Side-chain replacements in an antibody Fv against a DUF7673 protein

The target is a DUF7673 domain-containing protein from Pseudomonadota: MNTAALIQLWNVTQIHQGTSGARAAAGVLLGLYNGSRFPFDLTDLRVLDDSNLEAAMEVMRCDASRCQMEVHAWLNRLTGRHDFGQRFEHLAHEWRRKGKCKREYLDPLSPAHITIAAAAPDDAGDAA

The starting antibody Fv is: VH: QITLKESGPTLVKPTQTLTLTCTVSGFSLTSFPVHWIRQPPGKALEWLGVIYPNGVTDYNAAFMSRLTITKDNSKNQVVLTMNNMDPVDTATYYCARPKPEEPEFSYWGQGTLVTVSS VL: DIQMTQSPSSLSASVGDRVTITCKASQDILLLLAWYQQKPGKAPKLLIYDGSKRATGVPDRFSGSGYGTDFTFTISSLQPEDIATYFCQQFVNNVYTFGQGTKLEIK

In silico complex, binder last:
Amino acid sequence: MNTAALIQLWNVTQIHQGTSGARAAAGVLLGLYNGSRFPFDLTDLRVLDDSNLEAAMEVMRCDASRCQMEVHAWLNRLTGRHDFGQRFEHLAHEWRRKGKCKREYLDPLSPAHITIAAAAPDDAGDAA
Amino acid sequence: QITLKESGPTLVKPTQTLTLTCTVSGFSLTSFPVHWIRQPPGKALEWLGVIYPNGVTDYNAAFMSRLTITKDNSKNQVVLTMNNMDPVDTATYYCARPKPEEPEFSYWGQGTLVTVSS
Amino acid sequence: DIQMTQSPSSLSASVGDRVTITCKASQDILLLLAWYQQKPGKAPKLLIYDGSKRATGVPDRFSGSGYGTDFTFTISSLQPEDIATYFCQQFVNNVYTFGQGTKLEIK
């Protein structure tokens, strides 16, 4: 997996909420996460800027040809978290994907949105 | 039980082509990627490349001009071919495989030392 | 490419000592760092993955910590069978890079 591209695409969904670019990025990720529940309209790629389109294409290429883990499992490994499955279900719910979200994954998140950045000072949940 | 075993020549002359075979057991080449890694004597491990279940390959950019990895799924064999060998290519060559959800190398062959000299 | 720099290159310690080895990545690799043990004449063995998680069957005396660029590997109480070379390794963006290794000897 091109993890830098995956992180870039994930962060777009968290920072730019409500934009067409964030919706397209979420669509790509949800389609890879579960294409049966969250089908992706390929024409939605047209709304991505060049940088985000390259990231989306790279993530899709790696998942198709070099699959080792699910996209949410990669994000869990990258961060040491265990909640990216829930975060993908919340992403689907937020964008009103009519696929069936798992009820147990819709409990409130803390924090509600998370970006993946360079080295944090600590792994604690609060700023220290 | 998962095993990997490297075989091939132990002595190669400069400019010749090296061909090494990794024979695998306990898993299918249609389910797991296989990597080639080498270690020059007393030096760091160097990742050479990988072949994925679908036959797609990735190579270390430093070697890609002279490196080919192929496989035969029915024979449980992964083949490394390296052209234009030089004395600096003297190393122990390993094949290795990850676990399903862990891209780290959990299973290694014993390795084979290849010496490149006149 | 991401370079991995280990310190020290070699280390001599007594049985029972605490041993610490560091690994620095030239770029942010988040948690995607592994530690391997290689005994003389043997293939490497995975000890630590995700910076701190022990692989199956690895004794509790082996530990790791770190995030981003700076990682630490620790043996809490050195045993005679721990004579080996230790390598860090990263795999961000499907590029596998190893540290140059730390050779551990017992006094």
């Amino acid at each position: 997996m091109n993890t830098a591209a995956l992180i870039q695409l994930w962060n777009v969904t968290q920072i730019h909420q409500g934009t067409s670019g964030a919706r397209a990025a979420a669509g790509v990720l949800l389609g890879l996460y579960n294409g049966s529940r969250f089908p992706f309209d390929l024409t939605d790629l047209r709304v991505l800027d060049d940088s985000n389109l390259e990231a989306a294409m790279e993530v899709m290429r790696c998942d198709a040809s070099r699959c080792q883990m699910e996209v949410h499992a990669w994000l869990n490994r990258l961060t040491g978290r265990h909640d990216f499955g829930q975060r993908f279900e919340h992403l689907a719910h937020e964008w009103r994907r009519k696929g069936k979200c798992k009820r147990e994954y819709l409990d409130p998140l803390s924090p509600a949105h998370i970006t993946i950045a360079a080295a944090a000072p600590d792994d604690a949940g609060d700023a220290a | 039980q998962i095993t990997l075993k490297e075989s091939g020549p132990t002595l190669v002359k400069p400019t010749q082509t090296l061909t090494l075979t990794c024979t695998v057991s306990g898993f299918s080449l249609t389910s797991f990627p296989v990597h080639w890694i080498r270690q020059p004597p007393g030096k760091a491990l160097e990742w050479l490349g990988v072949i994925y279940p679908n036959g797609v390959t990735d190579y270390n950019a430093a070697f890609m001009s002279r490196l080919t990895i192929t496989k035969d799924n029915s024979k449980n064999q992964v083949v490394l071919t390296m052209n234009n060998m030089d004395p600096v290519d003297t190393a122990t060559y390993y094949c290795a495989r990850p676990k399903p959800e862990e891209p780290e190398f959990s299973y290694w062959g014993q390795g084979t030392l290849v010496t490149v000299s006149s | 490419d991401i370079q991995m720099t280990q310190s020290p290159s070699s280390l001599s310690a007594s049985v029972g000592d605490r041993v610490t080895i560091t690994c620095k990545a030239s770029q942010d690799i988040l948690l995607l760092l592994a530690w391997y043990q290689q005994k003389p004449g043997k293939a490497p063995k995975l000890l630590i993955y995700d910076g701190s998680k022990r692989a199956t069957g690895v004794p509790d005396r082996f530990s790791g910590s770190g995030y981003g660029t700076d990682f630490t590997f620790t043996i809490s109480s050195l045993q005679p069978e721990d004579i080996a070379t230790y390598f860090c390794q990263q795999f961000v963006n499907n590029v596998y890079t190893f540290g140059q290794g730390t050779k551990l000897e017992i006094k």

Numbering is sequential along each chain. Binder residues carry a VH or VL prefix, and unprefixed residues belong to the target. All structures and binding effects here are computed, not measured.

The site includes two target arginines. R66, in a loop, lies against VH Y52 and forms a salt bridge with VH D58, while R77, in a helix, pairs with VH E104 and VL D50. Nearby, M69, W74 and L78 offer nonpolar surface to CDR-H3, CDR-L3 and CDR-L1. VL also reaches the target's N-terminus and the alanines from A118 to A120.

Each round is compared with the baseline, the best design up to that point.

1. VH P100A with VL L31W is expected to reduce affinity. In the baseline, VL L31 in CDR-L1 rests on L78 and T79, while VH P100 in CDR-H3 has no lasting target contact. The variant cannot be placed reliably. Tryptophan may be too bulky, or losing proline may loosen the loop, but the two effects cannot be separated.

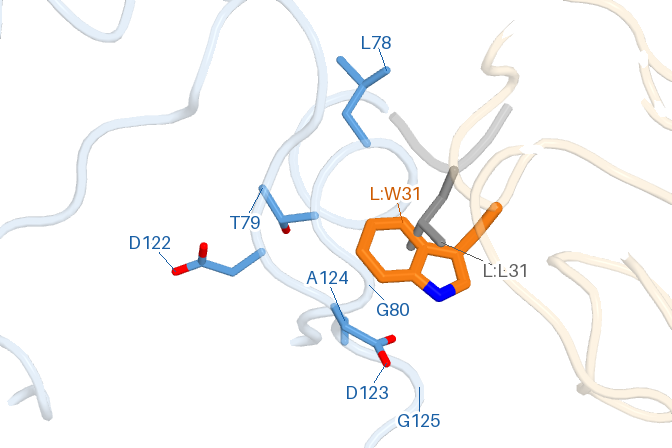
VL L31W is shown with target L78, T79, G80 and D122 to G125, with the old side chain gray, the new one orange and target residues blue. The close-ups each come from a single predicted structure, whose polar contacts are dashed; a bond that most other predictions lack is treated as absent in the text.

2. VL D50I makes predicted binding much weaker. The CDR-L2 aspartate lies against R77 and forms a salt bridge with it, which isoleucine cannot do. Although the variant's binding geometry is uncertain, this single replacement suggests that R77 needs an acidic partner here, even with VH E104 available.

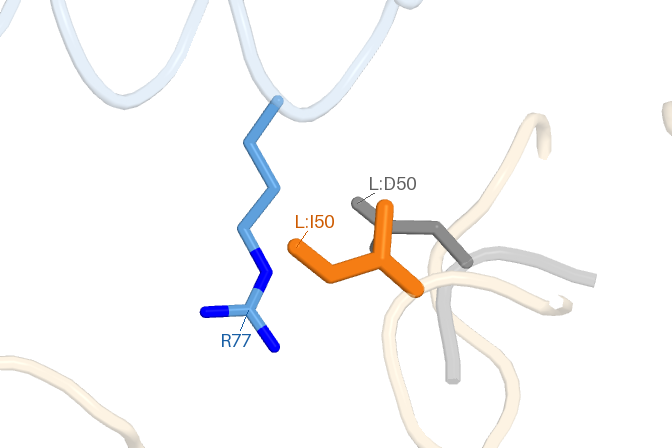
VL D50I is shown beside target R77.

3. The pair VL D28T and VL L32F is strongly disfavored by the calculation. Both sit in CDR-L1, where VL D28 contacts A118 and VL L32 fits against R77 and L78. No dependable model of the new complex emerges. A rigid ring might crowd the target helix, though removing the aspartate could also contribute.

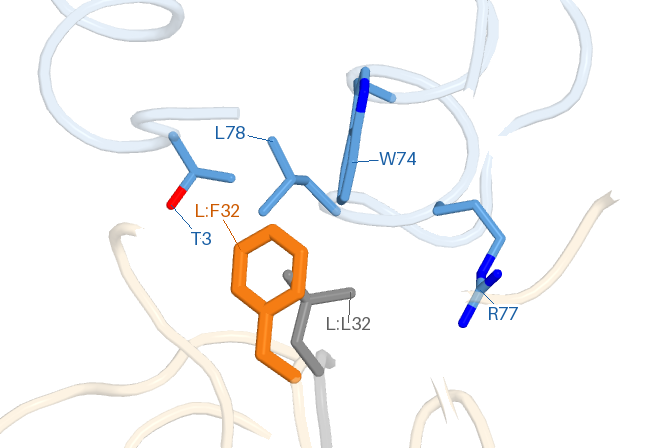
VL L32F is laid onto the baseline pose, with target T3, W74, R77 and L78.

4. For VL N93D, the predicted effect is negative. The CDR-L3 asparagine hydrogen-bonds to T3 and to the backbone of T3 and A4, and aspartate keeps those bonds. Its neighbor VL N94 stops packing against M1. The contacts offer no clear explanation, but a charged group may be costlier to withdraw from water than a neutral amide.

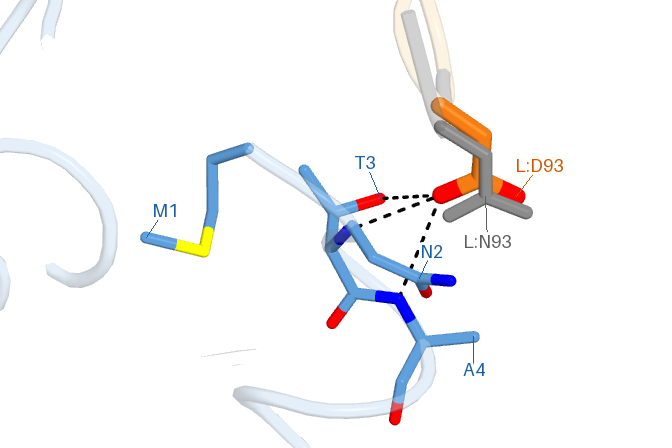
VL N93D appears with target M1, N2, T3 and A4.

5. VH Y52W is expected to enhance affinity. The CDR-H2 tyrosine packs against R66, whereas tryptophan covers both R66 and Q68. Aromatic faces suit the long side chains and flat end groups of arginine and glutamine, so the broader indole probably helps by burying more of them. This replacement enters the baseline.

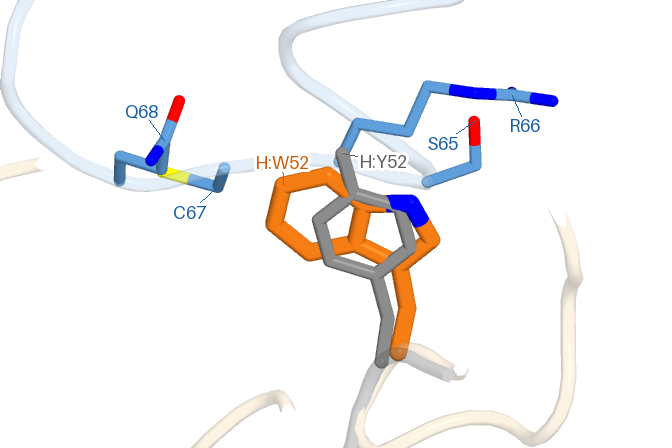
VH Y52W is shown with target S65, R66, C67 and Q68.

6. Together, VL L31K and VL F91N are computed to be highly unfavorable. In the current baseline, VL L31 contacts T79 and shares a backbone hydrogen bond with L78; lysine only grazes R77 through G80. In CDR-L3, VL F91 rests on W74, but asparagine finds no steady partner. VL L32 also loses its R77 contact, and VL N93 a backbone bond to T3. These losses apparently outweigh new packing by VH P103 on R77 and VL L30 on A118.

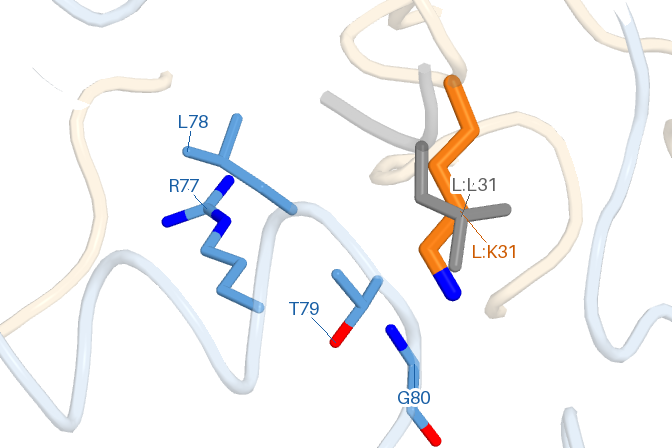
VL L31K is drawn with target R77, L78, T79 and G80.

7. VH W52R is expected to reduce affinity sharply. It removes the indole covering R66 and Q68, and the calculation finds no convincing placement for the variant. Losing the aromatic face while putting a positive charge beside R66 is a plausible cause.

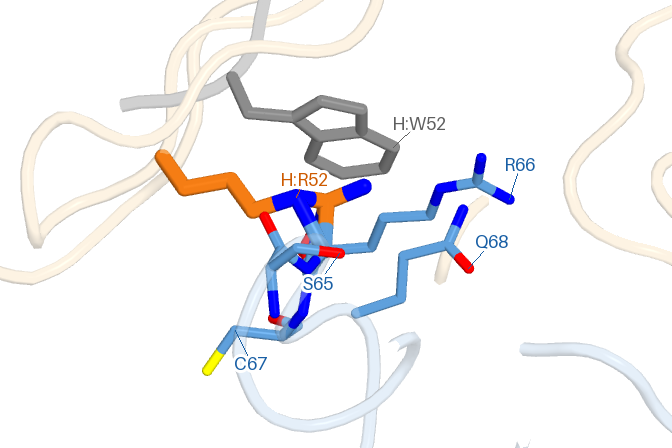
VH W52R appears alongside target S65 through Q68.

8. Predicted binding is weaker with VH V56E and VL N93Y. Position 56 of VH, in CDR-H2, only skims R66 with either side chain. VL Y93 gives up asparagine's N2 contact and hydrogen bonds to T3 and A4, instead packing against A4 and bonding to the A119 backbone. VL L30 gains contact with I116 and A118, while VL N94 loses its M1 packing. The N-terminal hydrogen bonds may be worth more than these gains, although the glutamate's share is unknown.

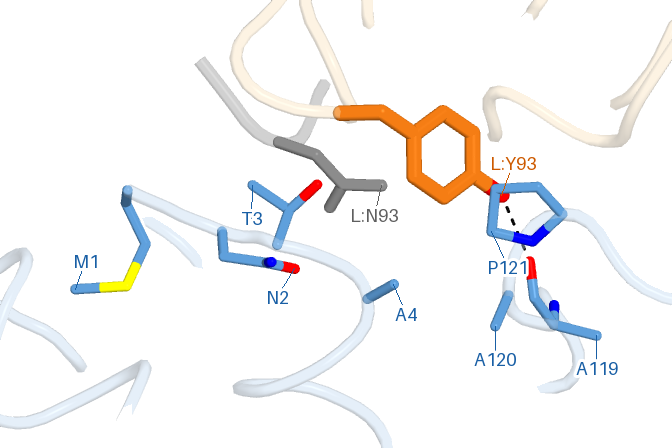
VL N93Y is shown with target M1 through A4 and A119 through P121.

9. Combining VH D58Y with VL L31S has a strongly negative predicted effect. Tyrosine cannot reproduce the CDR-H2 aspartate's salt bridge to R66, and serine has much less surface than leucine to offer T79. Either loss could matter, and the new complex is too uncertain to inspect.

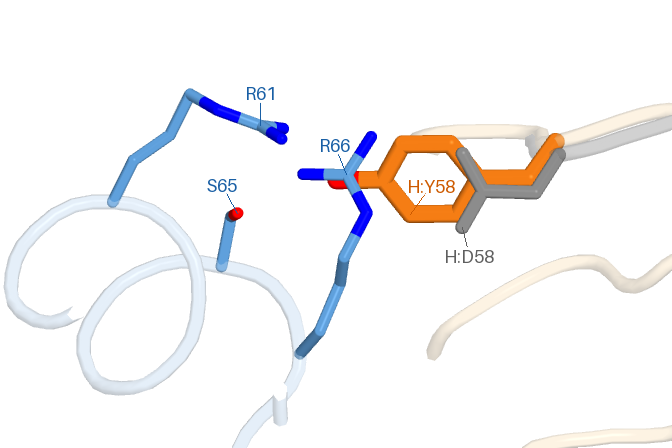
VH D58Y is superimposed on the baseline pose, with target R61, S65 and R66.

10. VH W52N plus VH P103H is heavily disfavored by the calculation. The baseline tryptophan covers R66 and Q68, and the CDR-H3 proline sits against M69 and W74. With no trustworthy pose for the variant, one can only infer that more polar side chains replace these packing surfaces poorly.

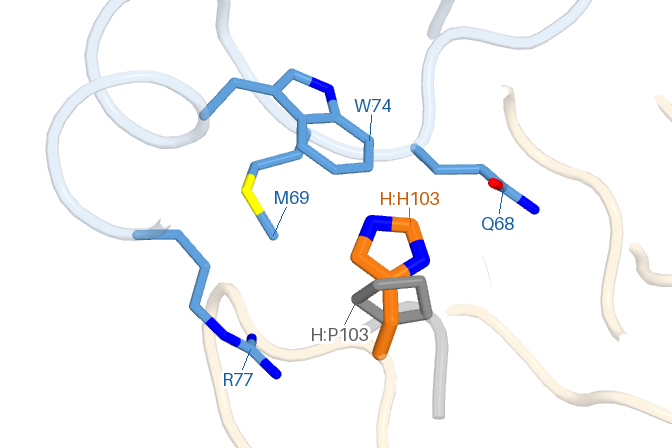
VH P103H is drawn with target Q68, M69, W74 and R77.

11. VL L30Y with VL L31V is computed to be unfavorable. Tyrosine keeps the L78 contact of VL L30 and adds I7 and I116. The shorter, beta-branched VL V31, however, lacks both the T79 packing and the backbone bond to L78. The loss at one position may outweigh the gain next door, so the tyrosine's own value remains open.

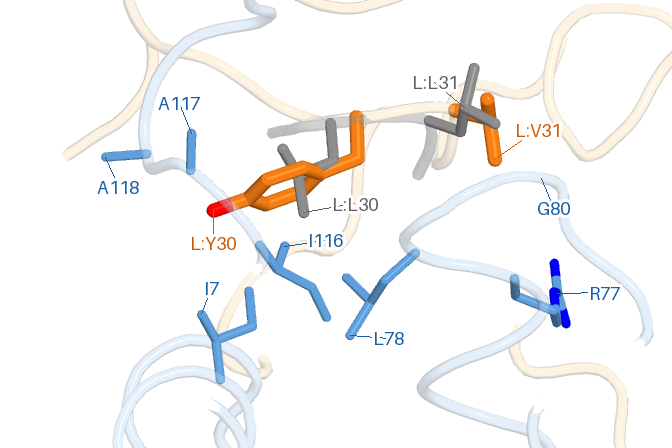
VL L30Y and VL L31V appear with target I7, R77, L78, G80 and I116 through A118.

12. VH T57V leaves predicted binding about the same. The CDR-H2 threonine merely brushes R66, and the similarly sized valine makes no persistent contact. The hydroxyl seems to contribute little, and the baseline keeps threonine.

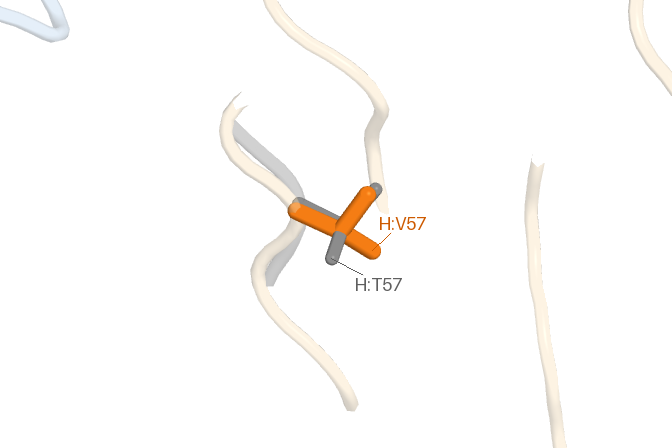
VH T57V is shown with no target residue close enough to draw.

13. With VH V56Q and VH E104D, predicted binding is far weaker. Glutamine, like valine, stays at the fringe of S65 and R66, and the CDR-H3 aspartate retains the salt bridge to R77. VH P103 gains an R77 contact, while VL N94 loses its M1 packing. These changes do not explain so large an effect. The shorter acid might strain the bridge, but it is not tested alone.

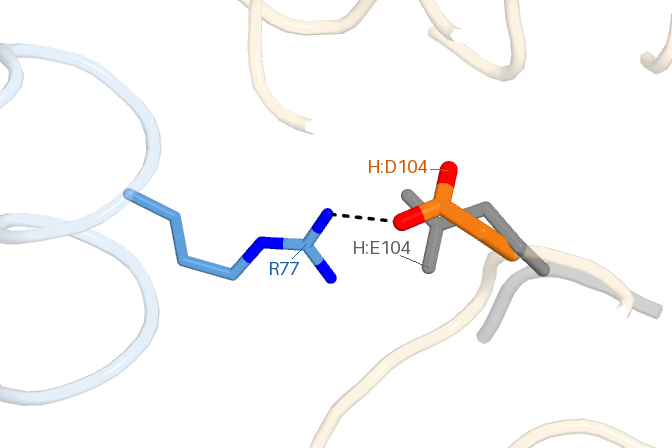
VH E104D is drawn beside target R77.

14. For VL V92F and VL Y96W, both in CDR-L3, the predicted effect is positive. Valine scarcely reaches T3, whereas phenylalanine settles against T3, A4, I7 and L78, a largely nonpolar patch. Either ring at VL position 96 only brushes Q68. VH P103 gains packing on Q68, and VL N94 loses its packing on M1, evidently a tolerable loss. Covering the patch is the likeliest benefit, though neither replacement is isolated. Both are carried forward.

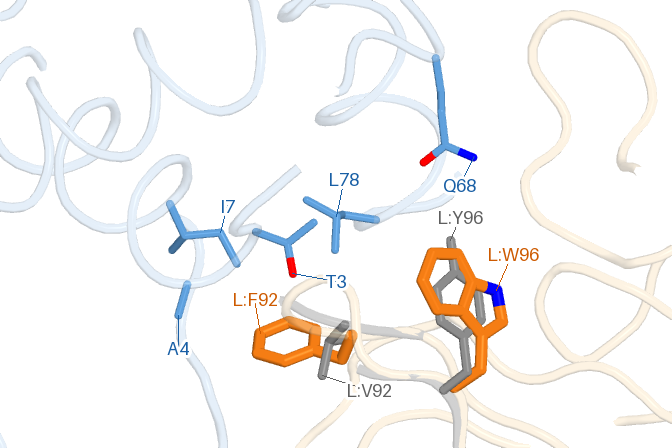
VL V92F and VL Y96W are shown with target T3, A4, I7, Q68 and L78.

15. VH N54D with VH E102D is expected to reduce affinity greatly. In this baseline, VH N54 in CDR-H2 lightly touches A64 and S65, and VH E102 in CDR-H3 is just within reach of R77. The variant has no reliable bound arrangement, and such faint contacts leave the result unexplained.

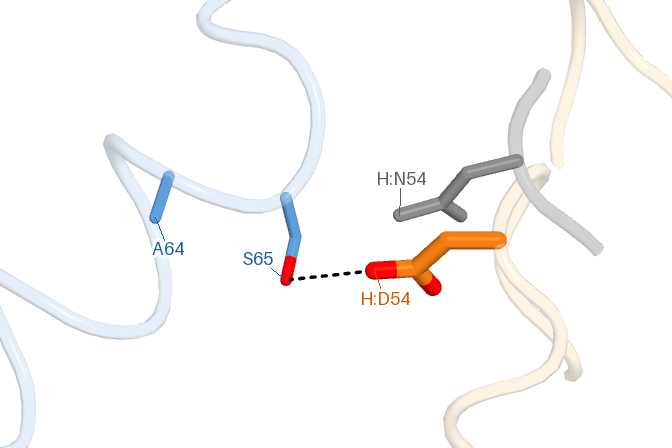
VH N54D appears with target A64 and S65.

16. The combination of VH F32I and VL Y49K is favored by the calculation. The VH position, in CDR-H1, has no steady target contact before or after, and the VL framework position only grazes R77 in both designs. VH E101 loses its M69 packing and a backbone hydrogen bond to R77. The contacts therefore do not account for the gain. Both replacements join the baseline.

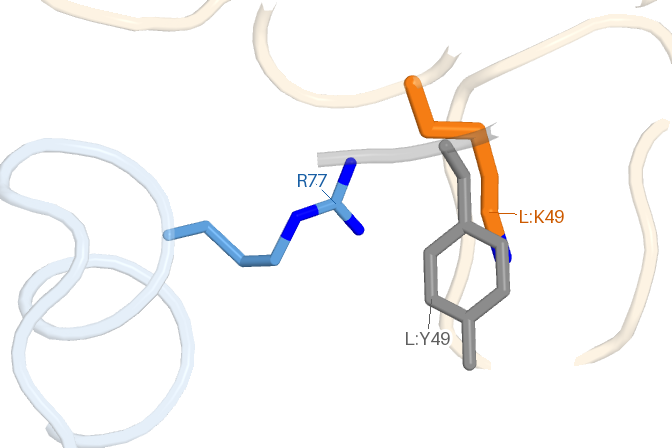
VL Y49K is shown beside target R77.

The best design overall comes from round 16 and carries VH F32I, VH Y52W, VL Y49K, VL V92F and VL Y96W. Its predicted binding is far stronger than that of the starting Fv, and its interface is modelled with confidence.

Its sequence is: VH: QITLKESGPTLVKPTQTLTLTCTVSGFSLTSIPVHWIRQPPGKALEWLGVIWPNGVTDYNAAFMSRLTITKDNSKNQVVLTMNNMDPVDTATYYCARPKPEEPEFSYWGQGTLVTVSS VL: DIQMTQSPSSLSASVGDRVTITCKASQDILLLLAWYQQKPGKAPKLLIKDGSKRATGVPDRFSGSGYGTDFTFTISSLQPEDIATYFCQQFFNNVWTFGQGTKLEIK

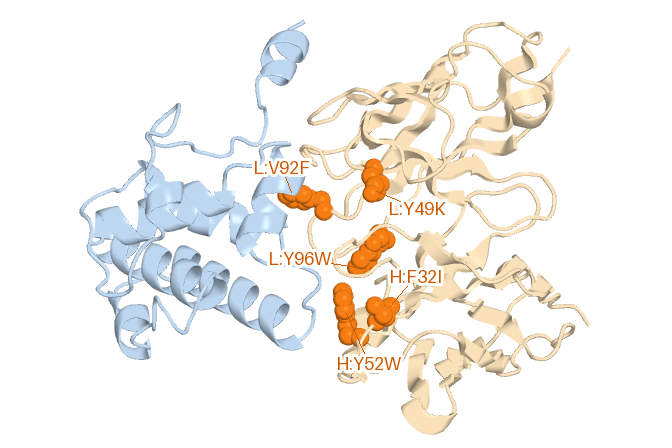
The whole final complex shows the target in pale blue, the binder in pale orange and the side chains that differ from the start as orange spheres.

Against this target, the predictions favor acidic partners for the two arginines: VH D58 for R66, and VL D50 and VH E104 for R77. The evidence is most direct for VL D50. They also favor a broad aromatic face at VH position 52, where tryptophan spans R66 and Q68.

The preferred nonpolar contacts are VH P103 against M69 and W74, VL F91 against W74, and VL F92 across T3, A4, I7 and L78. Leucines at VL positions 30 to 32 line the stretch from R77 to T79. At the target's N-terminus, the neutral, hydrogen-bonding VL N93 is preferred.

The predictions argue against a hydrophobic residue in place of VL D50, arginine at VH position 52 and aspartate at VL position 93. Replacing VL L31 also calls for caution: every variant that does so is disfavored, though each carries a second change. Even pairs of modest replacements in CDR-H2 and CDR-H3 can have a large computed cost. Overall, the predictions favor extending aromatic packing while preserving the existing salt bridges and backbone hydrogen bonds.